User: My target is an HxlR-like helix-turn-helix family protein from Bacilli: METCKMQPLKKSICPARRVLNLLKGKFTLEILSEIINGNIHYGSLLRSVEGINPRILAQRLHDFEQEGILSRKVLPTSPPQVEYKMTKKGIALRSIVEEMKKWEQTYRN
My starting design is an 88-residue minibinder: SPEEDEKYVDDLGMYLIVLVREEKDREEFKKKVLEILEMLKELLRKAPKNKEVKKDTRWILELIYINFKDDEEVVKEIKKVLEIIEAN

A model of the two together, with the target as the first chain:
Amino acid sequence: METCKMQPLKKSICPARRVLNLLKGKFTLEILSEIINGNIHYGSLLRSVEGINPRILAQRLHDFEQEGILSRKVLPTSPPQVEYKMTKKGIALRSIVEEMKKWEQTYRN
Amino acid sequence: SPEEDEKYVDDLGMYLIVLVREEKDREEFKKKVLEILEMLKELLRKAPKNKEVKKDTRWILELIYINFKDDEEVVKEIKKVLEIIEAN
Repeated sequence: METCKMQPLKKSICPARRVLNLLKGKFTLEILSEIINGNIHYGSLLRSVEGINPRILAQRLHDFEQEGILSRKVLPTSPPQVEYKMTKKGIALRSIVEEMKKWEQTYRN
Repeated sequence: SPEEDEKYVDDLGMYLIVLVREEKDREEFKKKVLEILEMLKELLRKAPKNKEVKKDTRWILELIYINFKDDEEVVKEIKKVLEIIEAN
């Protein structure tokens, strides 16, 4: 009986739809799952997600940064090293992803 | 160590991703890409048998090629890196 209700401004869009739009990109859930478990190495991510290529991976890492799920830090080395870390928002998303996995395992035929 | 070399190539790949997104100055982008290519050559000469370094280098070269396929100088340097990979 409960519906997704939010206080609308000009456009009545359920906030859960924004989360779904974030997650629907090709390979997004696979990459997010690896990052949540601490795997943020470029080469390891390319190897761990079947069918992904460097262009898609670069785009998904950018999407996560833009959404505030990952933060990026450029270290002053030669060459500069780039570290991605889970933000507070990203860590909070972990339980949502784990419940999605649990739901799928519970109700798959 | 093999682990340090693998981390090094991972760092270069992540740096390239940042450059692709954020380096607005095409001349600076090219300069930094050429520096990455030189660093890959040195790493491959140091660790010629490391399969993970070779594999990750191929992915980095692919991303560079997508961005510089019409640049004869960059493409020439990509081919030199590939020659080192294939020689070992």
How does it sit on the target?

Reply: This helical binder has no reliably predicted placement to begin with. All structures and binding effects here are computed, not measured. Each step is compared with the incumbent, the best design so far.

User: Is the binder edit V18Y tolerated without loss of predicted affinity?

Reply: Yes, and predicted affinity even improves. The binder now takes a defined position, with Y18 on helix 1 against target R72, V74 and V82. The ring probably spans a strand surface that valine is too short to cover. V18Y is carried forward.

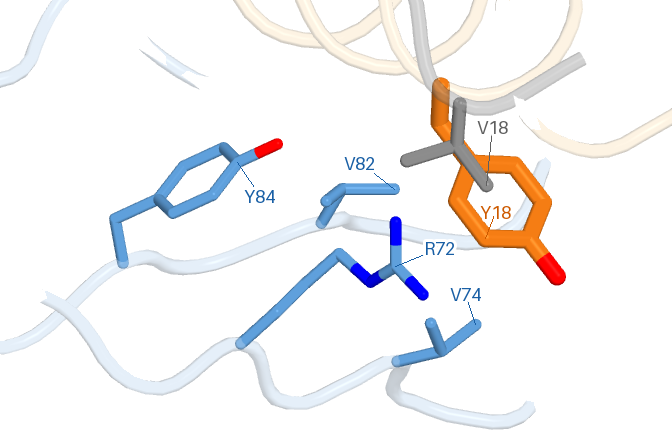
V18Y, with the old side chain gray, the new one orange, and target R72, V74, V82 and Y84 blue. Here and below, any dashes link polar atoms that lie close in one sampled model; only those that persist from model to model count as bonds in the text.

User: How does predicted affinity change with D11K?

Reply: It holds steady, so the incumbent stays. On helix 1, D11 hydrogen-bonds to target Q81, while lysine bonds to target T77 and the backbone of P79. One polar attachment seems to substitute for another.

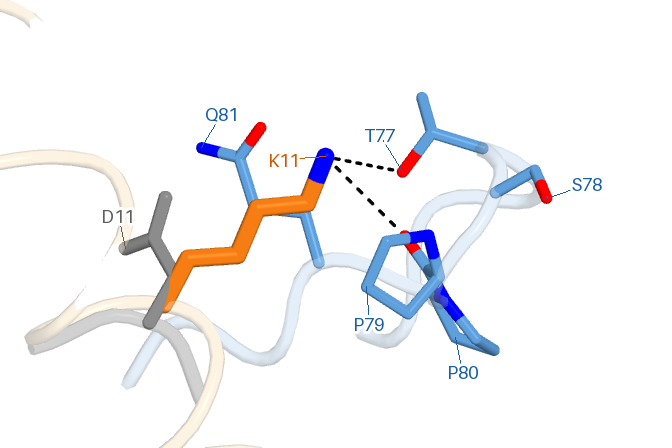
D11K beside the target stretch from T77 to Q81.

User: Good or bad for modelled binding: L63V?

Reply: Very bad, and it is dropped. L63 on helix 3 rests against target P54, and with valine the binder loses its defined placement. The shorter, beta-branched side chain may fit the proline poorly or weaken the helix.

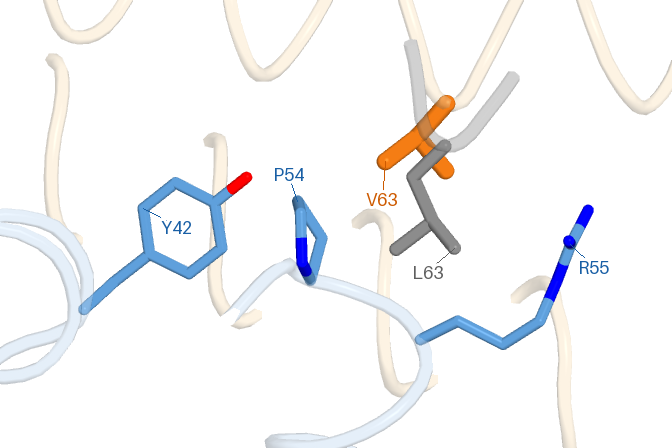
L63V with target Y42, P54 and R55.

User: Is R21Y tolerated?

Reply: Yes, and predicted affinity improves greatly. On helix 1, R21 hydrogen-bonds to target H62 and forms a salt bridge with E65, but lies near the target's positive R72. Tyrosine lies against target A58 and H62 and hydrogen-bonds to the side chain and backbone of Q59. Better packing and less repulsion plausibly outweigh the lost bridge. R21Y joins the incumbent.

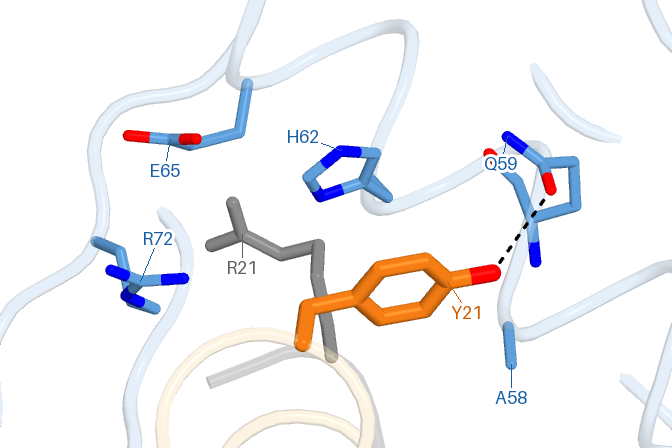
R21Y among target A58, Q59, H62, E65 and R72.

User: Describe the change in predicted affinity from I66Q.

Reply: It is essentially unchanged, and the edit is left out. Both side chains touch target R55 from helix 3, suggesting that this contact need not be hydrophobic.

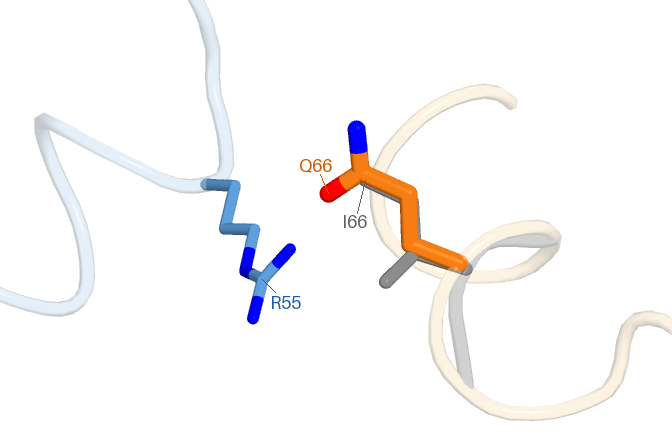
I66Q next to target R55.

User: Is D11L good or bad?

Reply: Very bad for predicted binding, so D11 stays. Leucine gives up the hydrogen bond to target Q81 and only grazes that residue and target E83. Since lysine is tolerated, hydrogen bonding appears to matter more here than the sign of the charge.

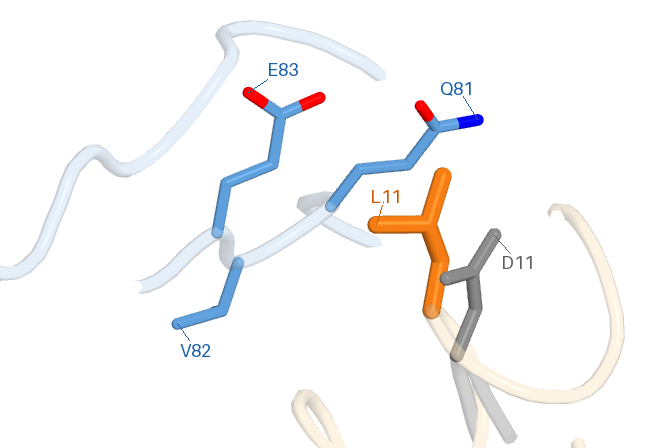
D11L with target Q81, V82 and E83.

User: Can the binder take Y15V without losing affinity?

Reply: No, much predicted affinity is lost. Y15 on helix 1 covers target P79, P80 and V82, whereas valine reaches only P80, and binder D11 loses its bond to target Q81. Aromatic rings stack well on prolines, which may explain the cost. Y15 is retained.

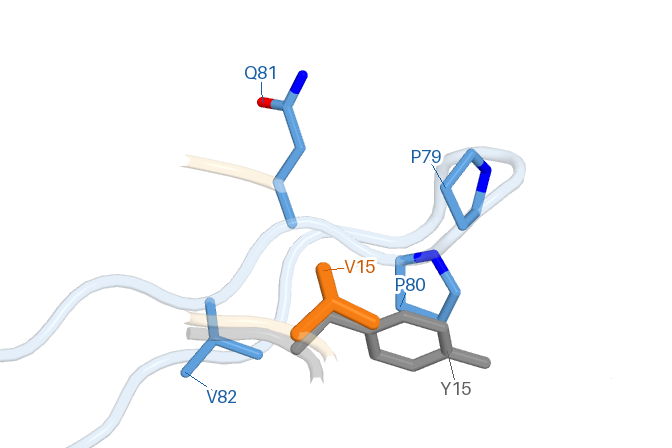
Y15V against target P79, P80, Q81 and V82.

User: What does M14L do to predicted affinity?

Reply: It stays about level, and the incumbent stands. M14 on helix 1 nestles among target H41, Y42, L61 and Y84. Leucine keeps contact with the two tyrosines, which is apparently enough for a hydrophobic residue of similar size.

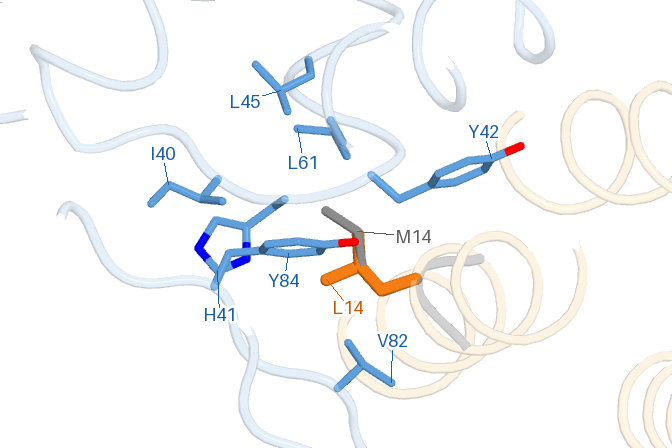
M14L amid target H41, Y42, L61 and Y84.

User: Good or bad: D56Y?

Reply: Bad for predicted binding, and not kept. D56 on helix 3 forms a salt bridge with target R47. Tyrosine hydrogen-bonds to that arginine and touches target G43, and binder D10 gains contacts, but these seem not to repay the lost charge pairing.

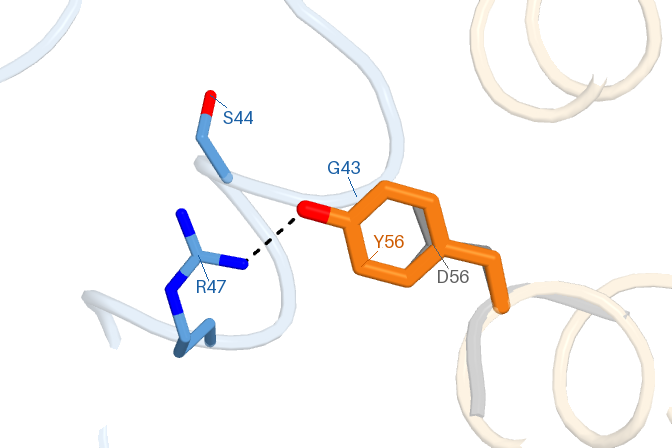
D56Y near target G43, S44 and R47.

User: Is L63K tolerated?

Reply: No, predicted affinity drops sharply, so L63 stays. Leucine leans on target P54, while the lysine variant cannot be placed reliably. A positive charge may be unwelcome near target R55, though there are no contacts to confirm this.

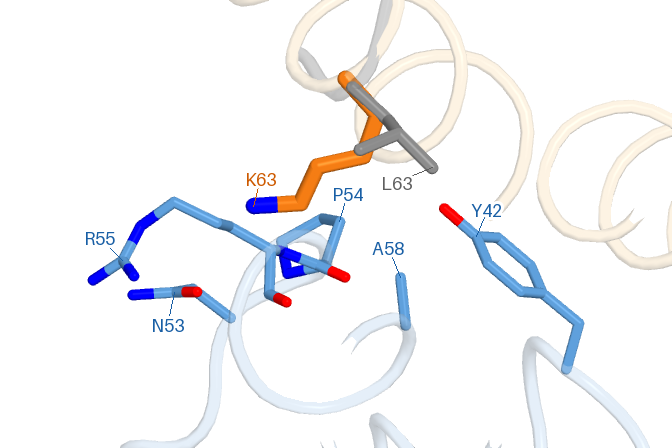
L63K laid onto the incumbent's pose, with target Y42, N53, P54, R55 and A58.

User: How does predicted affinity respond to L63N?

Reply: It falls steeply, and the edit is discarded. Asparagine still touches target P54, while binder Y21 loses its bond to the backbone of target Q59. A small polar group may cover the proline less well, but the contacts do not fully explain so large a loss.

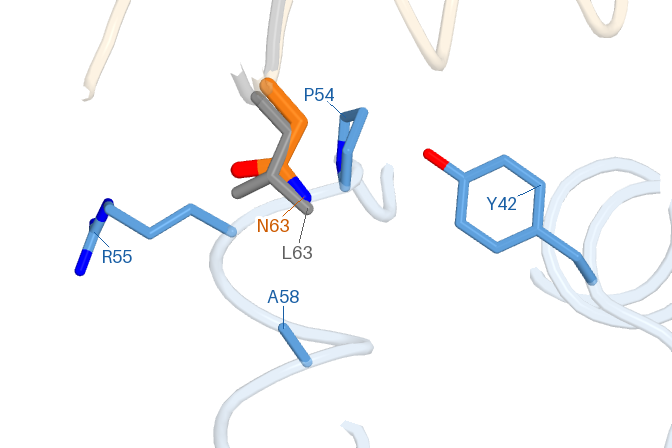
L63N with target Y42, P54, R55 and A58.

User: Is K55E good or bad for modelled binding?

Reply: Good. K55 on helix 3 hardly reaches target R47, which shares its charge. Glutamate lies against that arginine and forms a salt bridge, presumably turning repulsion into attraction. Binder Y8 also picks up target P79. K55E enters the incumbent.

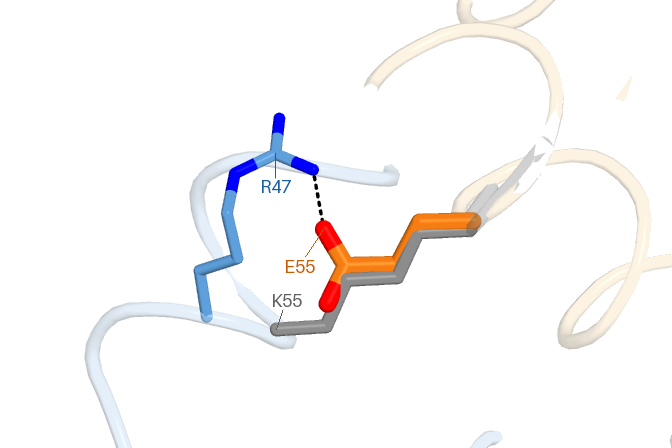
K55E beside target R47.

User: Is M39A tolerated?

Reply: Yes, with predicted affinity about unchanged. M39 on helix 2 touches target P79, and alanine makes no lasting contact, so this interaction looks dispensable. The incumbent keeps M39.

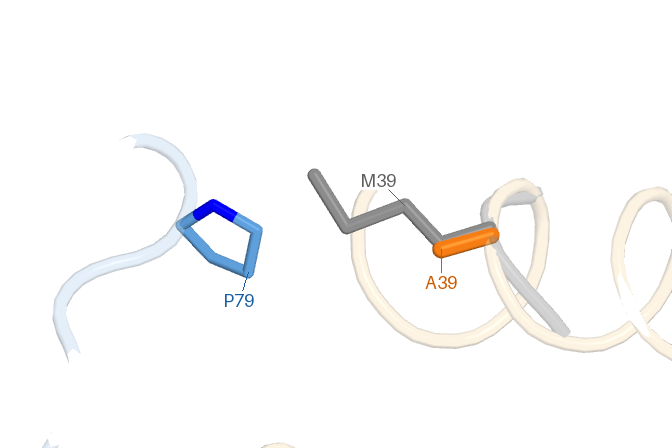
M39A near target P79.

User: Describe the effect of M14D.

Reply: Predicted affinity falls a long way, so M14 stays. Aspartate hydrogen-bonds to target H41 and the Y42 backbone but loses target L61 and Y84. The bridge from binder E55 to target R47 also goes, although binder D10 gains one. Putting a charge in this largely hydrophobic pocket is probably costly.

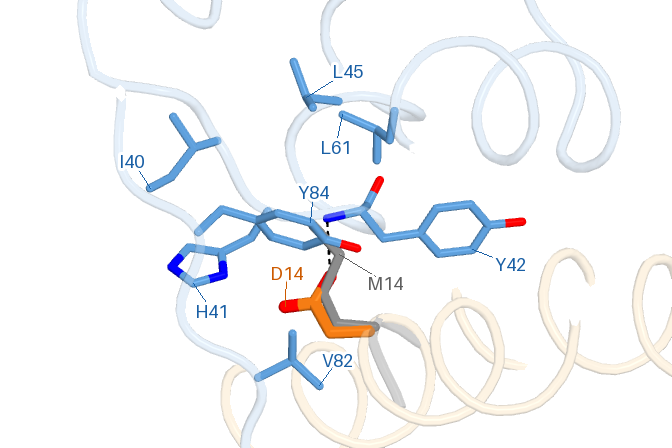
M14D among target H41, Y42, L61, V82 and Y84.

User: Good or bad: W59Y?

Reply: Neither, by prediction, and W59 remains. From helix 3, tryptophan spreads over target Y42, G43, L46, R47 and P54. Tyrosine keeps Y42, L46, P54 and the backbone hydrogen bond with Y42, so a smaller aromatic seems to cover what matters.

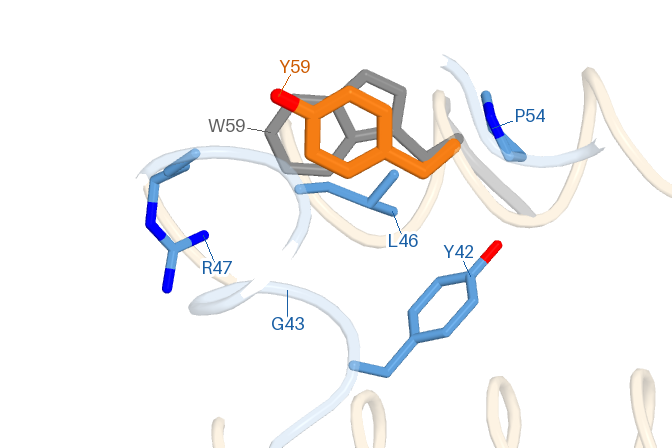
W59Y with target Y42, G43, L46, R47 and P54.

User: Is D56W tolerated?

Reply: No, the predicted loss of affinity is large, and D56 stays. Tryptophan touches target G43 but gives up the salt bridge to target R47, and binder E52 stops packing against that arginine too. Unlike tyrosine, it makes no hydrogen bond to R47, which may add to the cost.

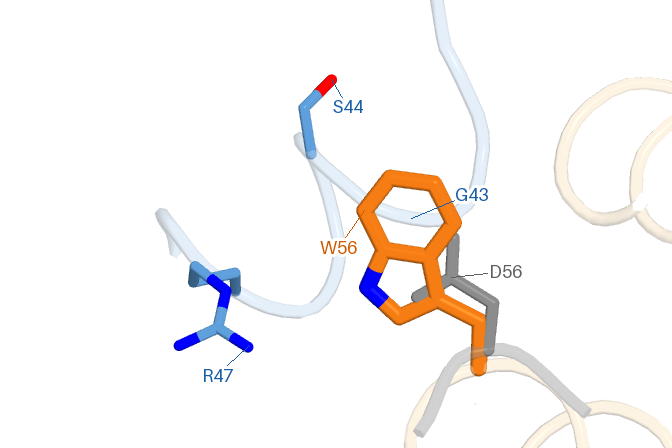
D56W near target G43, S44 and R47.

User: What happens to predicted affinity with M14W?

Reply: It falls sharply, and the edit is dropped. Tryptophan keeps all of methionine's partners and adds target I40 and L45, while binder Y8 loses target P79. The contacts alone do not explain the fall, but the ring may be too bulky for the pocket.

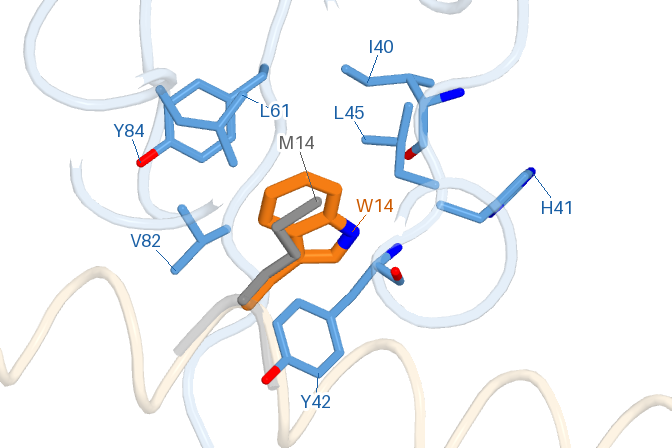
M14W amid target I40, H41, Y42, L45, L61 and Y84.

User: Are Y21F and D56E together good or bad?

Reply: Neither for predicted binding, so the incumbent stands. F21 loses the hydrogen bonds to target Q59 but lies against A58, Q59 and H62. E56 preserves the bridge to target R47 and touches G43. The ring and the charge may be the essentials, though neither edit is tested alone.

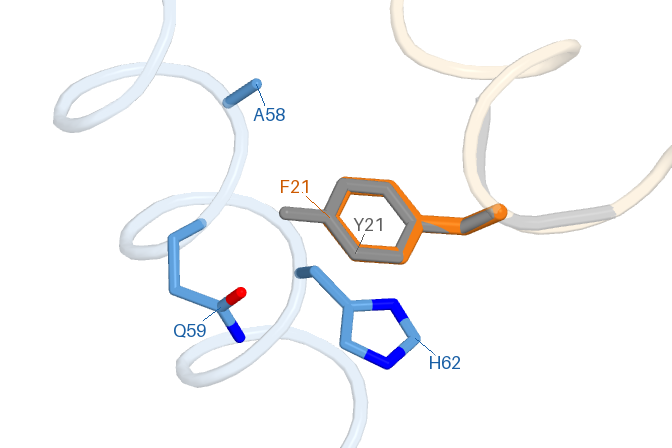
Y21F with target A58, Q59 and H62.

User: Are L63H and I66D tolerated together?

Reply: Yes, and predicted affinity improves, so both are kept. H63 rests on target P54 as leucine does, while D66 only brushes target R55, against which isoleucine packs. Binder Y21 and W59 lose hydrogen bonds and Y8 loses target P79, so the contacts do not explain the gain. Histidine's ring may suit the proline, or aspartate may attract the arginine from a distance, but neither edit can be credited alone.

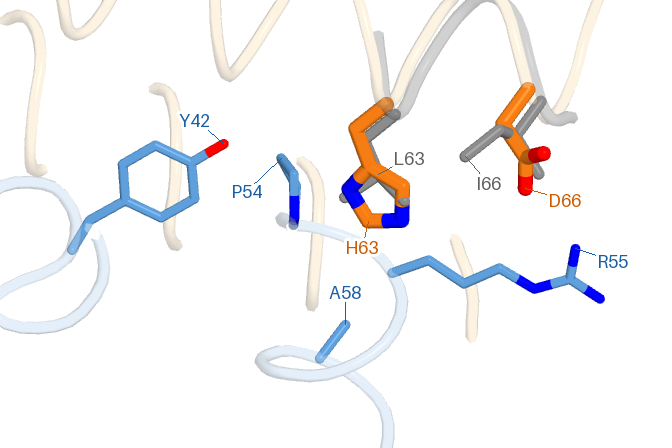
L63H and I66D with target Y42, P54, R55 and A58.

User: Which design is best overall?

Reply: The one carrying V18Y, R21Y, K55E, L63H and I66D: SPEEDEKYVDDLGMYLIYLVYEEKDREEFKKKVLEILEMLKELLRKAPKNKEVKEDTRWILEHIYDNFKDDEEVVKEIKKVLEIIEAN
It ranks far above the start, and its interface is predicted with confidence.

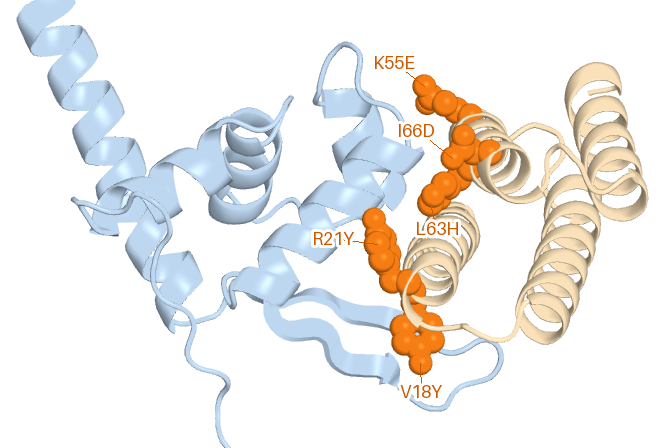
The final complex, with the target pale blue, the binder pale orange and side chains that differ from the start as orange spheres.

User: What does this target want from a binder?

Reply: On helix 1, the predictions favor aromatic rings at binder position 15 for target P79 and P80, at 18 for target R72, V74 and V82, and at 21 for target A58 and H62. They also favor a hydrogen-bonding side chain at binder position 11 and a medium-sized hydrophobic one at 14, beside target Y42 and Y84.

On helix 3, they favor acids at binder positions 55 and 56 around target R47, and accept tryptophan or tyrosine at 59. Target P54 is best met by leucine at binder position 63, or by histidine there paired with aspartate at 66.

In the binder, they argue against leucine at 11, aspartate or tryptophan at 14, valine at 15, aromatics at 56, and valine, lysine or asparagine at 63. Positive charges facing the target's arginines also look best avoided.